The starting design is a 113-residue nanobody directed at the bacterial enamine deaminase RidA.

Target sequence: MASKRQVVNIPGLAHRAPIPNGAKIGNMVFSSAISGRDTETDKLPEEPDRQAEALFRNIRTFMKNAGATPDNIAHMTVFLKEEKLRDSINKEWVKMFPDEKDRPARHAVTGELRGGMLFQIELIAVL

Starting nanobody: DVQLVESGGGLVQPGGSLRLSCAASESISFMAFMAWYRQGPGEQRELVAVINRAGFALYADSVKGRFTISRDNAKNMVYLLMSNLRPEDTAVYYCNRLFWGPWGQGTQVTVSS

Co-folded model of the target and the binder:
């Protein structure tokens, strides 16, 4: 079915809104905004590096549940509460994508985020 | 609710080009993914192209290299430039948000000699 979406979720990271964490359509995967909430503790780490670590763990779980790996990620949109927080994302980014010749495209936007969120990521992947 | 109105369809010969337009009733700058779908006679609706808020685009294999999706957030417009059209591209084309609900009327594209 060409238009049928397959829901992809991260256990413990449900949105308040009635939307999934993402959807798979054919060989394409799209996420809604993924946060840095730690799904084991159900807390949002206050320290930027720890929140970014939890965010990238959630991305790995999302990719696994989509039947894929981070190597399939083509593009990330990164939402930052403040520009200086980019360093925490970059630290996790180079861990996930250590080969500078094999990295996704990335776009960063600063703006308001609810609660204690310092980051959110939307992604596109191709299998 | 956001209304999306498709236009620009028509009758075109094989090898021809068309540009479809999608006008939104509200700002699209916050919409993560905008997409074009199509539905041929007796077929299920299929995703043709998708574009994220940064302008990164993906295409179905059947149209890759021939179609280009773009968005103009300032004008609240999404476009589909179709080149080297083939008879199998004949369909009603729909614009929509990737995670969102109701369909518009669409715009008919007919590729015939």
């Amino acid at each position: 079915m060409a238009s049928k979406r397959q829901v992809v979720n991260i256990p413990g990271l449900a949105h308040r809104a009635p939307i999934p964490n993402g959807a798979k359509i054919g060989n394409m995967v799209f996420s809604s905004a993924i946060s840095g909430r730690d799904t084991e503790t159900d807390k949002l780490p206050e320290e930027p590096d720890r929140q970014a670590e939890a965010l990238f763990r959630n991305i790995r779980t999302f990719m696994k549940n989509a039947g894929a790996t981070p190597d399939n990620i083509a593009h990330m949109t990164v939402f930052l509460k403040e520009e200086k927080l980019r360093d925490s994302i970059n630290k996790e980014w180079v861990k996930m994508f250590p080969d500078e010749k094999d990295r996704p495209a990335r776009h960063a936007v600063t703006g308001e985020l609810r609660g204690g969120m310092l980051f959110q990521i939307e992604l596109i992947a191709v299998l | 609710d956001v209304q999306l109105v498709e236009s620009g369809g028509g009758l075109v010969q094989p090898g021809g080009s068309l540009r479809l337009s999608c006008a939104a009733s509200e700002s699209i700058s916050f919409m993560a993914f905008m997409a074009w779908y199509r539905q041929g006679p007796g077929e299920q609706r299929e995703l043709v192209a998708v574009i994220n808020r940064a302008g990164f685009a993906l295409y179905a294999d059947s149209v890759k290299g021939r179609f280009t999706i773009s968005r103009d957030n300032a004008k609240n417009m999404v476009y589909l430039l179709m080149s080297n059209l083939r008879p199998e591209d004949t369909a009603v084309y729909y614009c929509n948000r990737l995670f969102w609900g109701p369909w518009g009327q669409g715009t008919q594209v007919t590729v015939s000699s």

Residues are numbered sequentially along each chain, not by an antibody scheme. Every structure and outcome here is computed, and none has been measured.

The nanobody sits against a group of target strands. Its Phe33, Leu47, Val50, Leu58, Leu98 and Phe99 cover a hydrophobic patch that includes the target's Ile25, Met28, Phe30 and Ile124. CDR2 also reaches a more polar area, where Asn52 hydrogen-bonds to target His75, Arg53 forms a salt bridge with target Glu122, and Phe56 rests against target Ala74, His75 and Ile124. Each step mutates the template, meaning the best design so far, and is compared with it.

## Step 1: CDR1 and CDR2

F33Y/A54V is superior to the starting design by the score. Tyr33 keeps the ring's contacts with target Phe30 and Ile124, adds one with Ser31, and hydrogen-bonds to the backbone of Ser31 and Leu123. Val54 meets target His107 as alanine did, while binder Arg53 loses touch with target Thr77. The added hydroxyl is a plausible source of the gain, though the two mutations are not separated. Both enter the template.

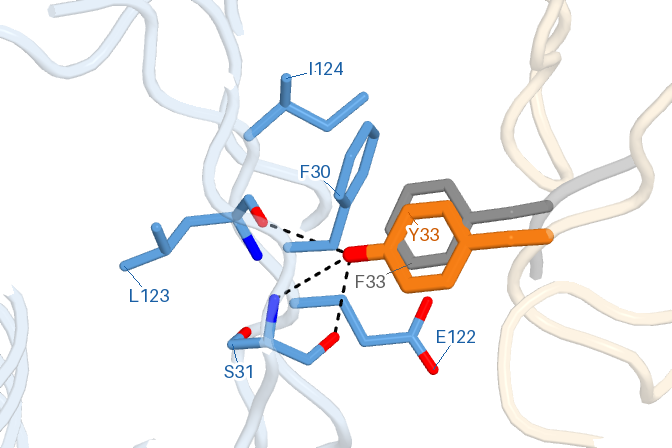
F33Y beside target Phe30, Ser31, Leu123 and Ile124, with the old side chain gray, the new one orange and target residues blue. Only one of the repeated predictions is pictured each time, with dashes for its possible hydrogen bonds; the text follows the consensus of the predictions, so the two can differ.

## Step 2: Positions 54 and 99

With V54L/F99S, the design is far inferior by the score. The prediction finds no reliable binding mode, so there are no new contacts to read. Leucine may crowd target His107, or serine may poorly replace a ring that covered target Gly22, Ala23 and Phe30. Neither mutation is kept.

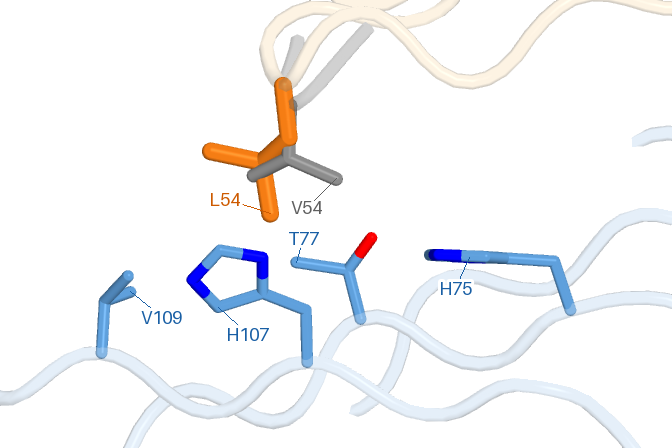
V54L near target His75, Thr77, His107 and Val109.

## Step 3: Position 33

The score rates Y33H inferior. Histidine still meets target Phe30 and Ile124 and bonds to the Ser31 backbone, but the bond to Leu123 disappears. Binder Leu98 gains a backbone hydrogen bond to target Arg5, yet the shorter ring seems unable to bridge the site as tyrosine does. Tyr33 stays.

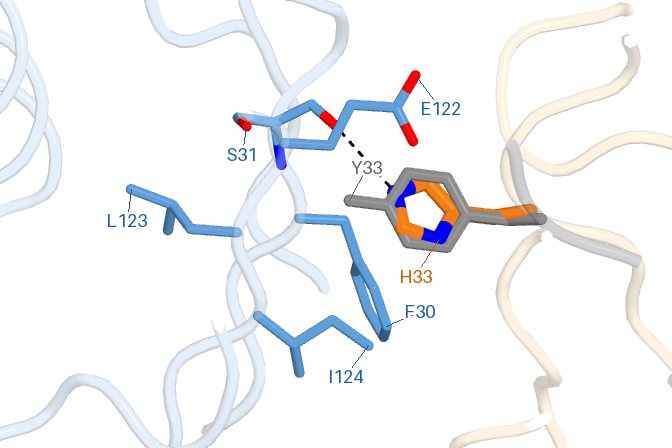
Y33H with target Phe30, Ser31, Leu123 and Ile124.

## Step 4: Positions 52 and 56

N52S/F56Y proves inferior to the template. Asn52 hydrogen-bonds to target His75 and Thr77 in the template, whereas serine makes neither bond and only grazes Ile124. Tyr56 holds target His75 and Ile124 but lets go of Ala74. Either loss could matter, and the pair is dropped.

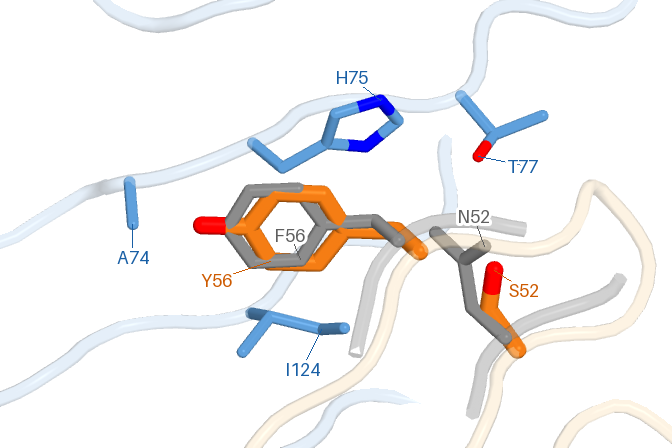
N52S/F56Y near target Ala74, His75, Thr77 and Ile124.

## Step 5: Position 52

N52K is far inferior by the score, and the complex can no longer be modelled with confidence. A long, charged lysine probably cannot fit where a compact amide bonds to target His75 and Thr77 beside Ile124. The template keeps Asn52.

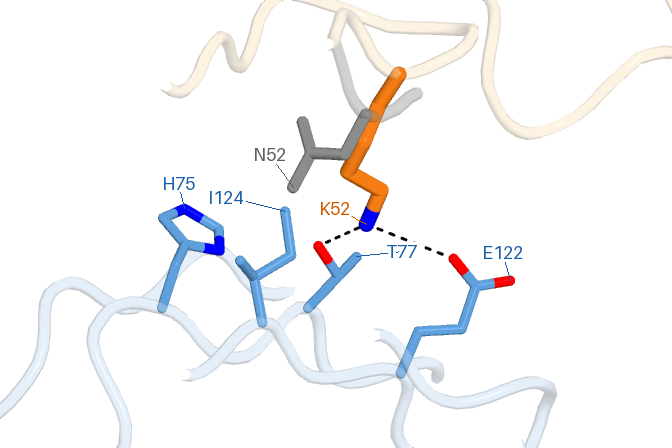
N52K among target His75, Thr77, Glu122 and Ile124.

## Step 6: Position 58

L58V comes out superior by the score. Valine gives up target Val126 but retains Met28, Phe30 and Ile124. Nearby, binder Leu47 gains target Phe30, and binder Phe56 trades target Ile124 for Ala105. The smaller side chain may let its neighbours settle better, so reaching more residues is not always an advantage. Val58 joins the template.

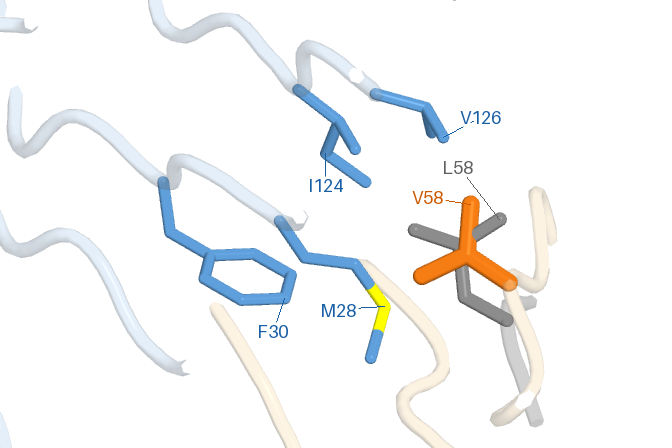
L58V against target Met28, Phe30, Ile124 and Val126.

## Step 7: Positions 32 and 99

A32E/F99L leaves the score about level. Glu32 presses against target Glu122, which alanine only brushed, bringing two negative charges together. Leu99 replaces the ring's contacts with target Ala23 and Phe30 by faint ones with Arg5, Ala23, Ser31 and Ser32, and binder Leu98 gains a backbone bond to Arg5. Gains and losses may cancel. The template is unchanged.

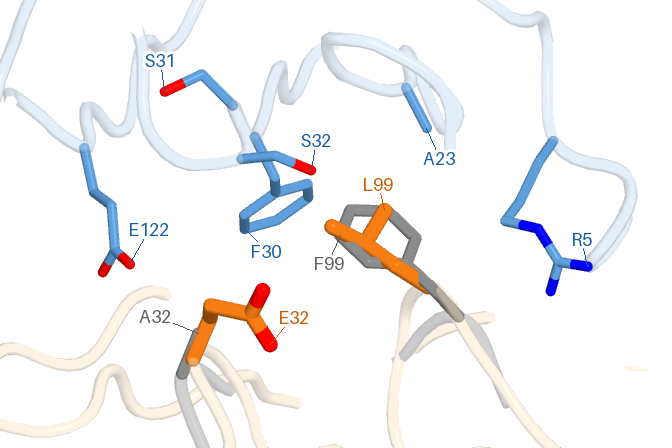
A32E/F99L near target Arg5, Ala23, Phe30, Ser31, Ser32 and Glu122.

## Step 8: Positions 30 and 99

The score finds F30G/F99L superior. The binder's position 30 has no lasting contact with the target as either phenylalanine or glycine. Leu99 only skims target Ala23, Phe30, Ser31 and Ser32. These contacts do not explain the gain, and it cannot be assigned to either mutation alone. Both are carried forward.

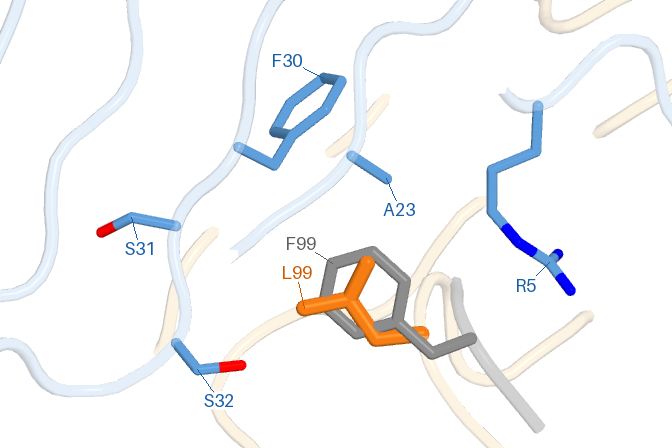
F99L beside target Arg5, Ala23, Phe30, Ser31 and Ser32.

## Step 9: Positions 54 and 98

V54F/L98Y is far inferior to the template. Phe54 extends from target His107 to Thr77 and Val109, but Tyr98 loses leucine's hold on target Ile25 and Phe30. Other contacts shift too: the binder's Leu99 gains target Phe30, its Trp100 moves from Ile19 to Arg5, and its Tyr33 and Tyr37 lose Ser31 and Ser3. The added bulk may unseat the binder. Both mutations are discarded.

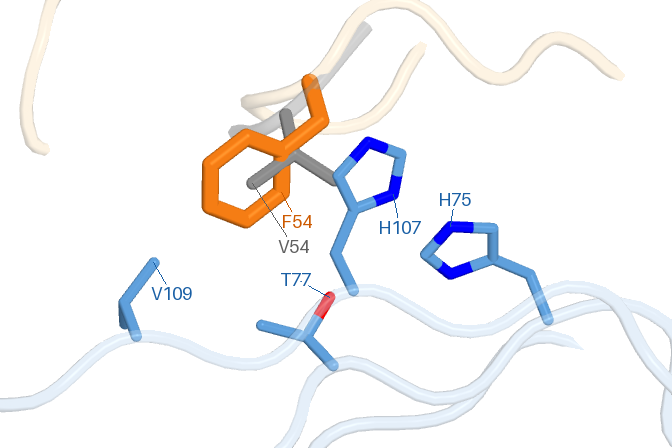
V54F with target His75, Thr77, His107 and Val109.

## Step 10: Positions 53 and 56

R53P/F56Y also ranks far inferior by the score. Proline loses arginine's salt bridge to target Glu122 and its contact with Phe79, and it may constrain the loop. Tyr56 exchanges target Ala74 and Ala105 for Ile124. New hydrogen bonds from binder Arg45 and Asn52 to target Ser3 and Thr77, respectively, do not compensate. The lost charge pair is a likely cause, though it is not tested alone. The template stands.

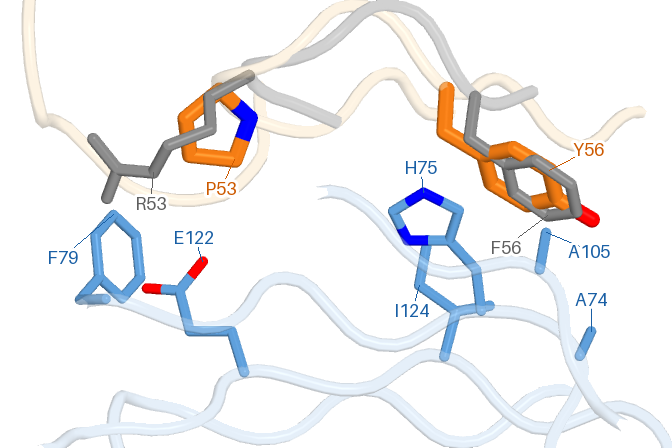
R53P/F56Y near target Ala74, His75, Phe79, Ala105 and Glu122.

## Step 11: Position 56

On its own, F56S is far inferior. Serine stays against target His75 and even hydrogen-bonds to it, but abandons Ala74 and Ala105. Here a broad nonpolar surface appears to be worth much more than an extra polar bond. Phe56 is retained.

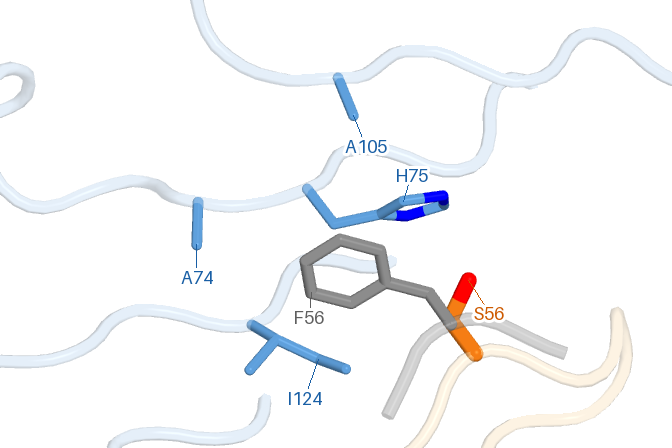
F56S beside target Ala74, His75, Ala105 and Ile124.

## Step 12: Position 33

Y33M yields a far inferior score. Methionine preserves the hydrophobic contacts with target Phe30 and Ile124, but loses Ser31 and both backbone hydrogen bonds. This suggests that filling the space is only part of tyrosine's job. The mutation is rejected.

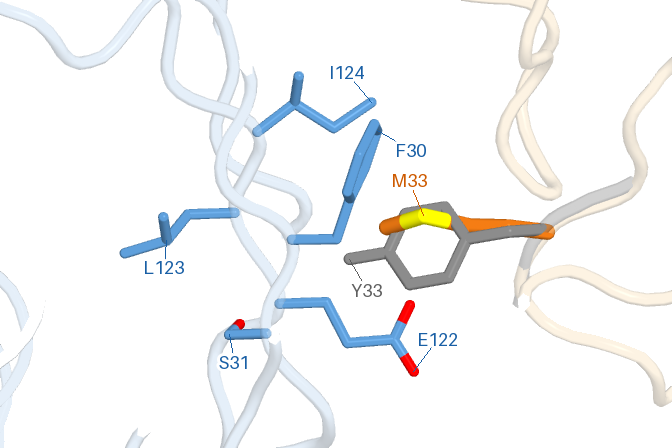
Y33M with target Phe30, Ser31, Leu123 and Ile124.

## Step 13: Positions 50 and 56

By the score, V50I/F56Y is far inferior. Ile50 adds target Met28 to Phe30, and Tyr56 adds Ile124 to Ala74, His75 and Ala105, while binder Leu47 loses target Phe30. The contacts hardly account for so large a drop, although crowding is possible. Tyr56 has now appeared in three inferior designs, always with another mutation. Neither change is adopted.

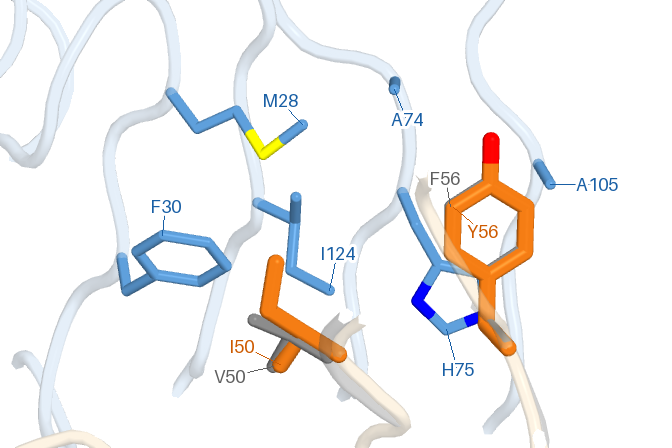
V50I/F56Y against target Met28, Phe30, Ala74, His75, Ala105 and Ile124.

## Step 14: Positions 59 and 98

The Y59M/L98P design scores as far inferior. Position 59 only brushes target Met28 with either side chain. Pro98 keeps target Phe30 and makes a backbone bond to Arg5, but loses Ile25. Binder Val58 slips from target Phe30 and Ile124 toward Val126, and binder Leu47 picks up Met28. The hydrophobic centre seems disturbed, perhaps by the proline, and the template stays as it is.

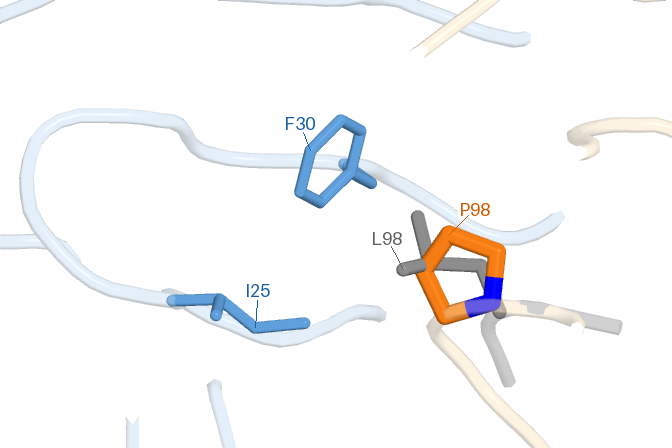
L98P beside target Ile25 and Phe30.

## Step 15: Position 33

Y33L is inferior by the score. Leucine touches only target Phe30, giving up Ser31, Ile124 and both hydrogen bonds, while binder Arg45 gains a backbone bond to target Ser3. Like histidine and methionine, it lacks tyrosine's pairing of a ring with a far-reaching hydroxyl, which may be why all three fall short. Tyr33 remains.

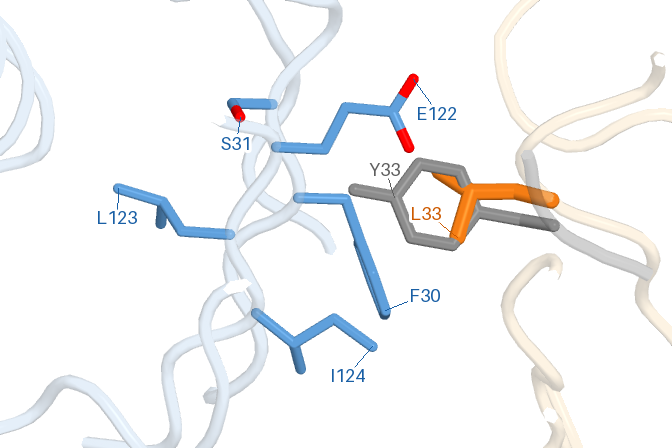
Y33L near target Phe30, Ser31, Leu123 and Ile124.

## Step 16: Position 98

L98F gives an inferior score. Phenylalanine meets target Ile25 and Phe30 just as leucine does, but the binder's Tyr33, Tyr37 and Leu47 lose target Ser31, Ser3 and Phe30, respectively. The larger ring may prop the two surfaces apart, which would also fit the similar losses seen with Tyr98. Leu98 is kept.

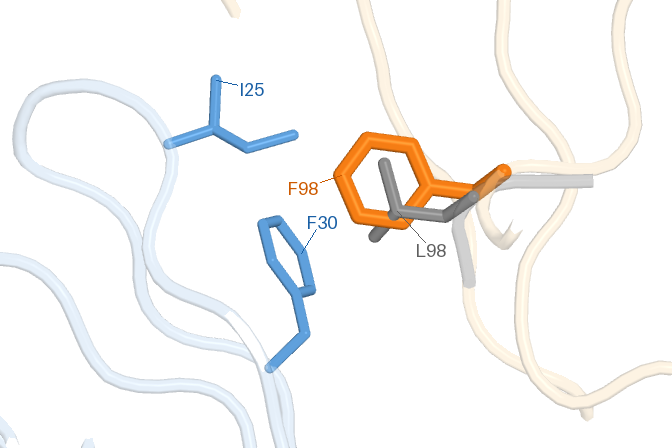
L98F against target Ile25 and Phe30.

## Step 17: Positions 54 and 58

Against the template, V54G/V58L is inferior. Gly54 has no side chain to meet target His107, and Leu58 regains target Val126 while losing Phe30. This agrees with the preference for Val58 in step 6, though the glycine may share the cost. Both valines stay.

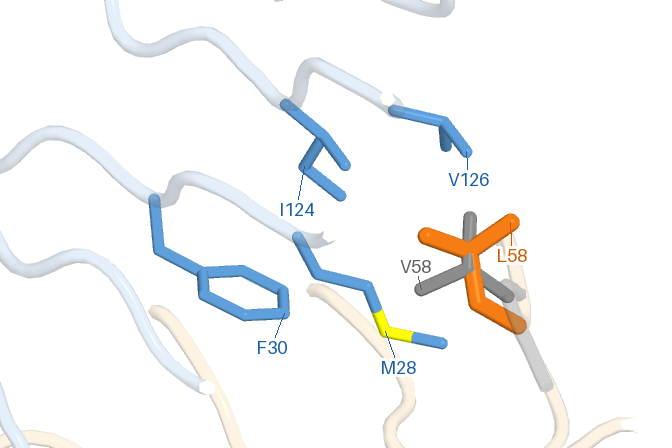
V58L with target Met28, Phe30, Ile124 and Val126.

## Step 18: Position 100

W100R is essentially tied with the template by the score. Tryptophan lies against Ile19 in a target loop, and arginine makes only glancing contact with it. That such different side chains fare alike suggests that this contact contributes little. Trp100 is left in place.

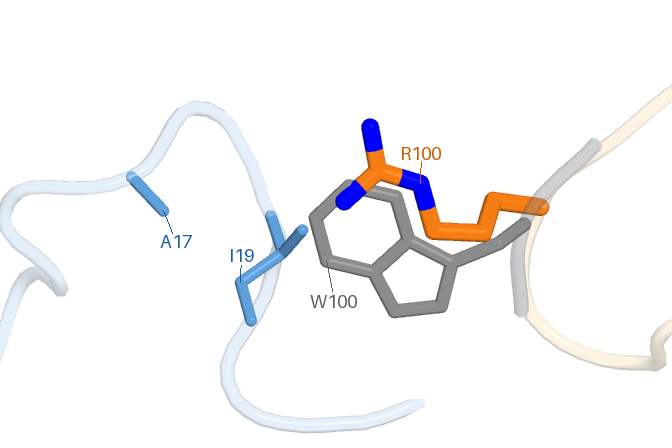
W100R near target Ala17 and Ile19.

## The resulting design

The best design is the template from step 8, carrying F30G/F33Y/A54V/L58V/F99L. It is far superior to the start by the score, and its interface is predicted with confidence.

Final nanobody: DVQLVESGGGLVQPGGSLRLSCAASESISGMAYMAWYRQGPGEQRELVAVINRVGFAVYADSVKGRFTISRDNAKNMVYLLMSNLRPEDTAVYYCNRLLWGPWGQGTQVTVSS

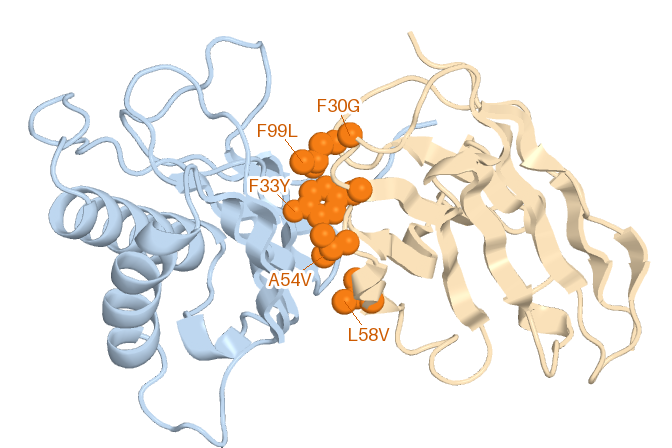
The final complex, with the target pale blue, the binder pale orange and side chains that differ from the start as orange spheres.

## What the predictions favor

The predictions favor a close-fitting hydrophobic cover for the target's Ile25, Met28, Phe30 and Ile124, supplied by the binder's Leu47, Val50, Val58 and Leu98. Modest size suits this patch: valine outranks leucine at 58, and leucine outranks phenylalanine at 98. At 33 they favor tyrosine, whose ring meets target Phe30 and Ile124 while its hydroxyl can reach the backbone of Ser31 and Leu123.

In CDR2, they favor Asn52 for hydrogen bonding to target His75, and Phe56 for covering Ala74, His75 and Ala105. Arg53 opposite target Glu122 and Val54 against His107 also look worth keeping, although their evidence comes from paired mutations. Positions 30, 99 and 100 do not appear to need aromatic rings.

The changes to avoid are lysine at 52, serine at 56, a bulky ring at 98, and histidine, methionine or leucine at 33. Proline at 53 or 98 and tyrosine at 56 are suspect, but were never tried alone. Extra contacts do not by themselves improve predicted binding, and the higher-ranked designs preserve the central fit along with its hydrogen bonds.